Fitting a nanobody to a Roseobacteraceae GAF domain

This site on a GAF domain-containing protein from Roseobacteraceae mixes acidic side chains, exposed backbone and nonpolar patches. A binder has to cover the oily surface without burying polar groups that then lack a partner. Every structure and every effect on binding described here is predicted by computation, and none is measured.

Target sequence: MTDTTQVLAKFTNSLSAATSEEGAFDALCTLIKATVGAKLFTIMSSDTDVMVSRRAYTDDAVNYPTSGEKPIKLDRWFDQVLTRQEAFVSNTLADIDTVFPDAELIGKLGCGSVVNLPLIVGGKVIATMNILHEEGYYTPERVALIHDKLRLPAMATCAVAMLLRD

Starting nanobody: QVQLVETGGGLVQPGGSLKLSCAASGSSVSDYVMGWYRQAPGKQRELVATMSKNGRTYSEDSVKGRFTISRDNAKNTVYLQMNSLKPEDTAVYYCNAVDNNRGIKDYWGQGTQVTVSS

Numbering runs sequentially along each chain, with no antibody scheme. At the start, the binder's CDR2 lies along the target's D47–V52 stretch, its CDR3 reaches target T48, F78, L82 and G123, and its framework meets target P71 and L74. Each mutant is made from the best design so far and compared with it.

What does T50→N + Y58→F + V98→G do to the binder?

Prediction: The mutant is strongly deleterious, with no reliable binding pose. Binder T50 hydrogen-bonds to the backbone of target V50, Y58 rests against target V50, V52 and P71, and V98 grazes target M51. Asparagine alters the hydrogen-bond geometry, phenylalanine lacks the hydroxyl and glycine loosens the backbone, so any of them could be responsible.

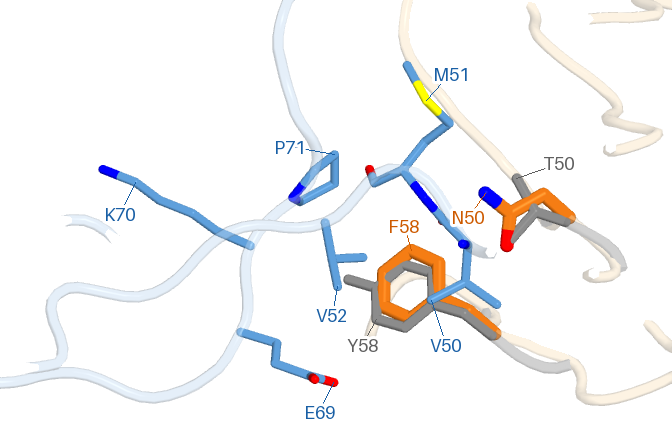
Y58→F and T50→N overlaid on the earlier pose near target V50, V52 and P71, with old side chains gray, new ones orange and target residues blue. Throughout, dashed lines are the polar contacts of just the one model drawn; some don't hold up in repeat predictions, and the text doesn't count them.

How does V33→I + R56→Y fare?

Prediction: It is strongly deleterious, and no convincing complex forms. Binder R56 makes a salt bridge with target D47, which uncharged tyrosine cannot do. Isoleucine also adds bulk where binder V33 meets target D49, so lost charge is only one possible cause.

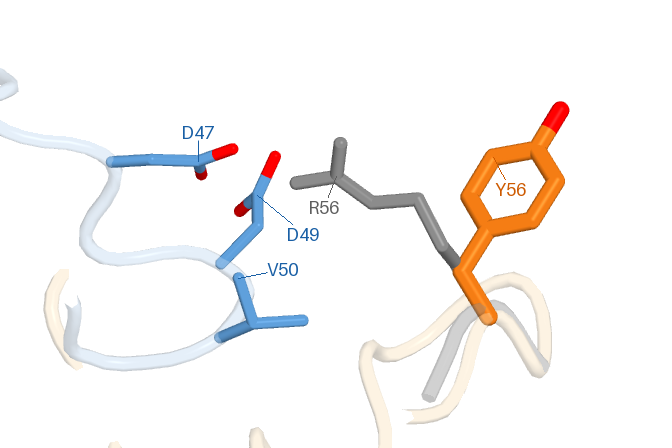
R56→Y overlaid on the earlier pose beside target D47, D49 and V50.

What follows from S52→T + Y58→R?

Prediction: The pair is highly deleterious and leaves the pose uncertain. Binder S52 sits against target D49, where an extra methyl group may not fit. Arginine at 58 puts a flexible, charged chain where a ring covers nonpolar target V50, V52 and P71.

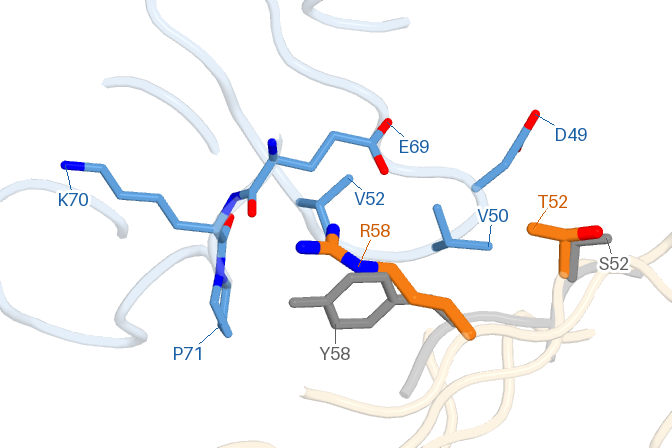
Y58→R and S52→T overlaid on the earlier pose near target D49, V50, V52 and P71.

What is the effect of R56→G + V98→P?

Prediction: The effect is strongly deleterious, with no dependable placement of the binder. Glycine removes the side chain that pairs with target D47 and touches target V50. Binder V98 only brushes target M51, but proline there could distort the base of CDR3.

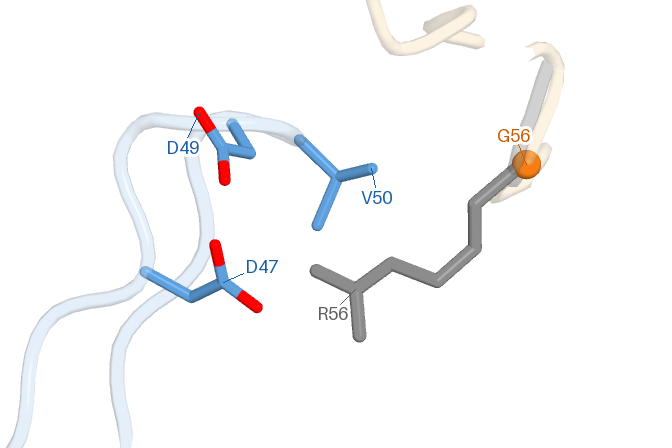
R56→G overlaid on the earlier pose beside target D47, D49 and V50.

How does the binder respond to R102→G + G103→E + I104→F?

Prediction: The mutant is beneficial and becomes the best design so far. Binder I104 contacts target T48, F78 and L82, whereas F104 keeps T48 and F78 and exchanges L82 for M51 and T83. The larger ring plausibly fills this mostly nonpolar patch better, though its share of the gain is not isolated. Binder positions 102 and 103 give up backbone hydrogen bonds to target G123 and now just brush target T83.

Elsewhere, binder V33 gains target V50 and M51, and R56 adds a salt bridge to target D49. Binder Y37 and W108 lose target L74, and Y58 loses target P71.

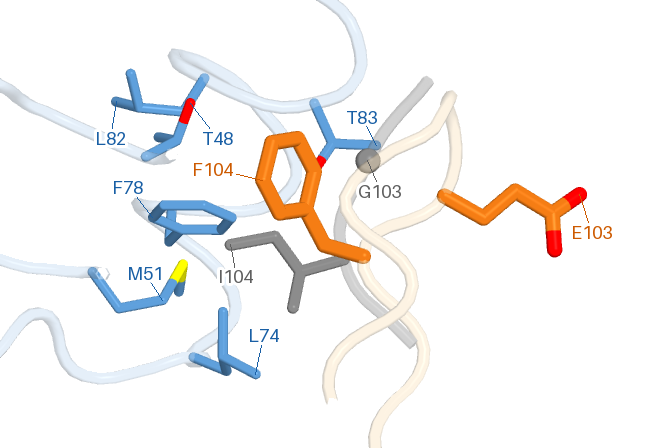
I104→F and G103→E, with the old binder overlaid on the new pose, near target T48, M51, F78, L82 and T83.

With that CDR3 in place, what does T50→M + S52→N do?

Prediction: It is strongly deleterious, yielding no trustworthy pose. Methionine lacks the hydroxyl that binder T50 can offer to the backbone of target V50. Both new side chains are also larger, and asparagine may crowd target D49.

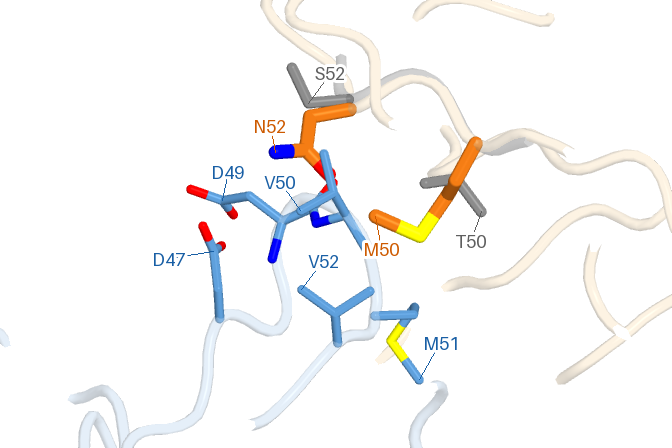
T50→M and S52→N overlaid on the earlier pose along target D49, V50 and M51.

What comes of V33→F + R56→N + D106→Y?

Prediction: The combination is severely deleterious, and the binder finds no clear position. Binder V33 fits against target D49, V50 and M51, where a ring may be too large. Asparagine cannot replace the salt bridges from binder R56 to target D47 and D49. Tyrosine at 106, beside target L74, cannot be judged separately.

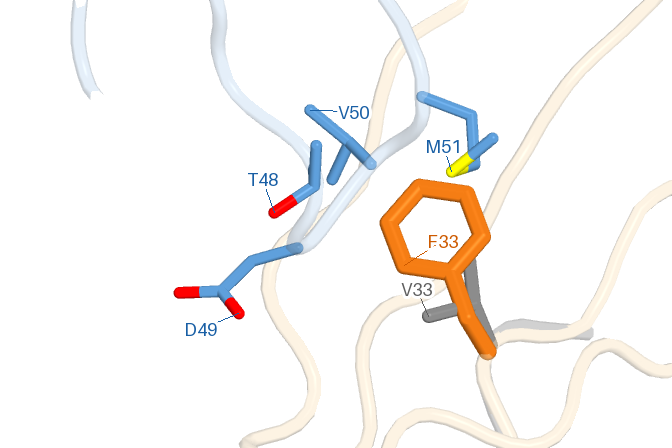
V33→F overlaid on the earlier pose near target D49, V50 and M51.

How does S52→P + Y58→R compare?

Prediction: This mutant is strongly deleterious, with an unreliable pose. In the best design so far, binder Y58 touches target V50, V52 and E69 and hydrogen-bonds to the E69 backbone. Arginine might pair with that glutamate but sacrifices the ring, while proline may bend CDR2 beside target D49.

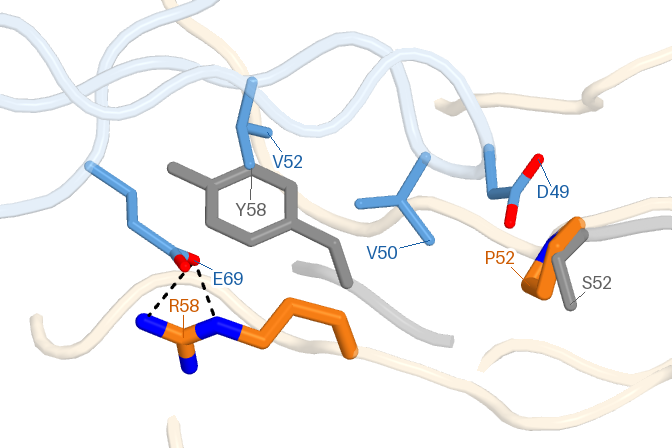
Y58→R and S52→P near target D49, V50, V52 and E69.

What happens with R56→W + F104→A?

Prediction: The result is highly deleterious, and no well-defined complex emerges. Tryptophan has no positive charge for target D47 and D49. Alanine is too short to span target T48, M51, F78 and T83 as binder F104 does, so two anchors probably weaken together.

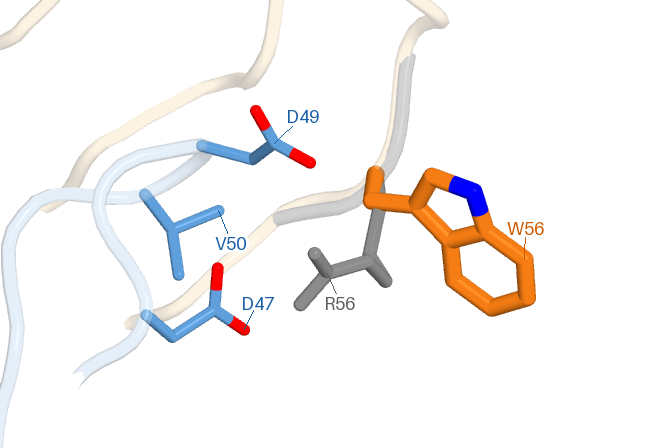
R56→W overlaid on the earlier pose beside target D47, D49 and V50.

What about S52→R + Y58→D + V98→Y?

Prediction: These changes are strongly deleterious and give no credible pose. Arginine could complement target D49 but needs far more room than binder S52. Aspartate at 58 removes the ring and brings negative charge near target E69, and tyrosine at 98 may crowd target M51.

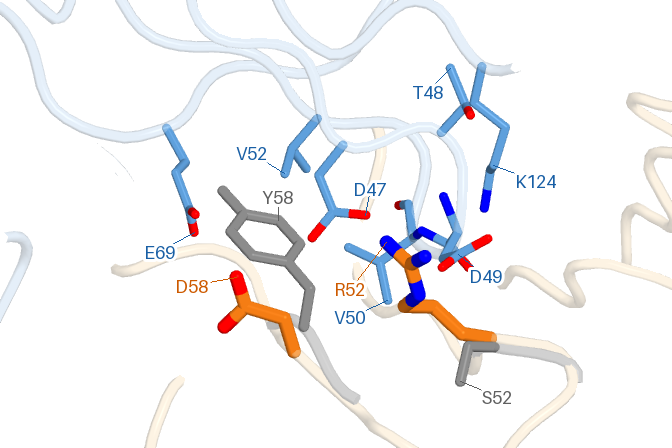
Y58→D and S52→R overlaid on the earlier pose near target D49, V50, V52 and E69.

What does V33→H + D106→E bring?

Prediction: It proves strongly deleterious, leaving the binding mode unresolved. Histidine sets a larger, polar ring where binder V33 meets target D49, V50 and M51. Glutamate keeps the charge of binder D106 but extends it beside nonpolar target L74. Either could spoil the fit.

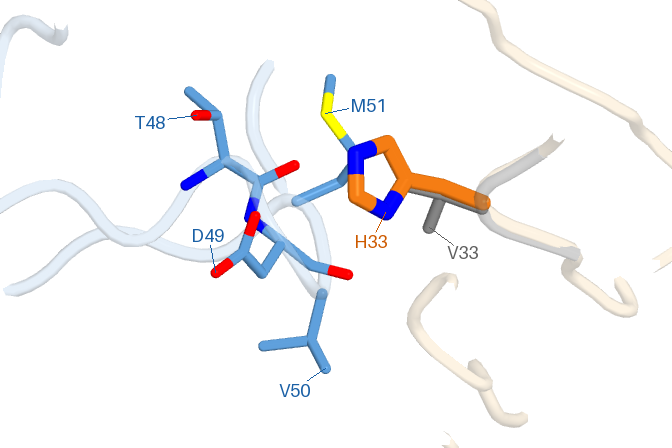
V33→H overlaid on the earlier pose near target D49, V50 and M51.

How does T57→V + N100→R turn out?

Prediction: The pair is severely deleterious, with no pose that can be relied on. Binder T57 has no lasting target contact, whereas N100 hydrogen-bonds to target D49 and the backbone of target T48. Arginine probably overshoots these partners despite its complementary charge, which makes it the likelier cause.

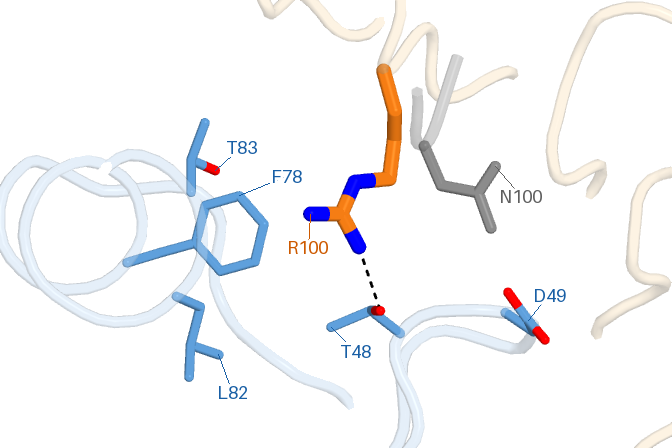
N100→R near target T48, D49, F78, L82 and T83.

What is the outcome of T50→G + R56→M + G102→E?

Prediction: The mutant is strongly deleterious and has no settled pose. Glycine removes the binder hydroxyl next to the backbone of target V50, and methionine keeps a long chain but no charge for target D47 and D49. Glutamate at 102, near target T83, may also restrict a turn that glycine allows.

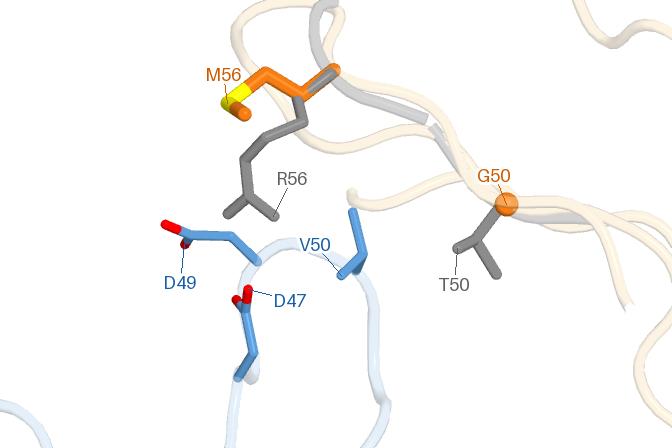
R56→M and T50→G overlaid on the earlier pose beside target D47, D49 and V50.

What does K53→P + T57→I do?

Prediction: The pair is beneficial, and both changes are carried forward. Neither original residue holds a steady target contact. Binder P53 now grazes target D49, I57 grazes target V50, and V98 gains contact with target L74. Such modest contacts do not clearly explain the gain, though proline may steady CDR2 in a useful shape.

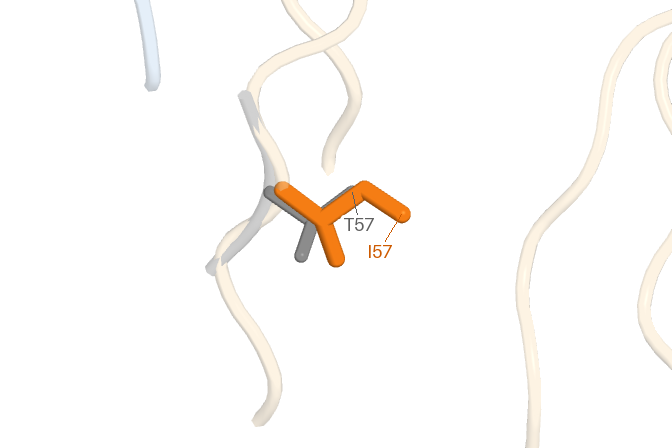
T57→I, with no target residue close enough to be drawn.

How does N101→L + D106→L fare on that background?

Prediction: It is beneficial and becomes the best design so far. Binder N101 only brushes target K124, whereas L101 lies against target G123. Position 106 moves from an aspartate touching target L74 to a leucine touching target F78. Replacing a charge with hydrocarbon plausibly suits this oily surface, although the two leucines are never tested apart.

Binder Y37 regains target L74, Y58 regains target P71, and N100 adds a hydrogen bond to target T48. In exchange, binder V33 loses target V50 and M51, and R56 loses its bridge to target D49.

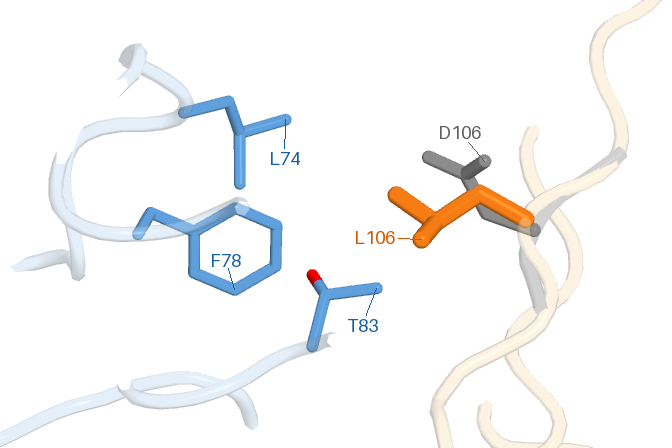
D106→L, with the old binder overlaid on the new pose, near target L74, F78 and T83.

What follows from R56→Y + I57→Y?

Prediction: The changes are strongly deleterious, and no convincing complex remains. Binder I57 makes only glancing contact with target V50, while R56 still pairs with target D47. Losing that salt bridge is the likelier cause, though adjacent rings could also disturb CDR2.

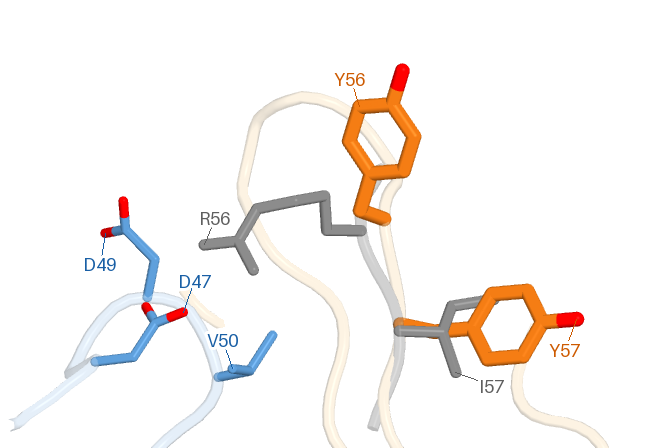
R56→Y and I57→Y overlaid on the earlier pose beside target D47, D49 and V50.

The best design overall carries K53→P + T57→I + N101→L + R102→G + G103→E + I104→F + D106→L. It is predicted to be far better than the start, with a confidently modelled interface. In that model, the backbone of binder G102 hydrogen-bonds to target Q85 and G123, E103 rests against target R84, and F104 forms a backbone hydrogen bond with target T83.

Final nanobody: QVQLVETGGGLVQPGGSLKLSCAASGSSVSDYVMGWYRQAPGKQRELVATMSPNGRIYSEDSVKGRFTISRDNAKNTVYLQMNSLKPEDTAVYYCNAVDNLGEFKLYWGQGTQVTVSS

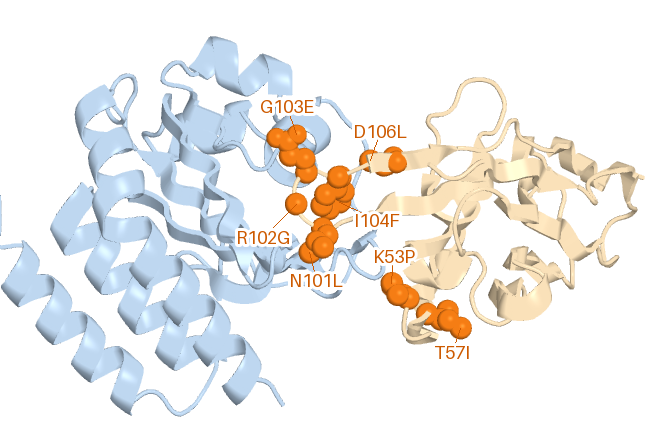
The whole final complex, with the target pale blue, the binder pale orange and side chains that differ from the start as orange spheres.

For the target's D47–V52 stretch, the predictions favor keeping the binder's original partners. R56 supplies positive charge for target D47, T50 a hydroxyl for the backbone of target V50, and N100 a short amide for target T48 and D49. Binder Y58 lays a ring over target V50, V52 and P71, while compact V33 and S52 fit beside target D49.

Around target F78, the predictions favor nonpolar side chains from CDR3, with a ring at binder 104 and leucine at 106. Leucine at 101 meets target G123, and framework Y37 and W108 cover target L74. CDR3 and the peripheral CDR2 positions 53 and 57 are where the modelled gains arise.

The predictions argue against removing the charge at binder 56, enlarging 33 or 52, or replacing T50, Y58, V98 or N100. Because every mutant combines changes, these are inferences from recurring patterns and contacts, and the caution about N100 rests on a single mutant.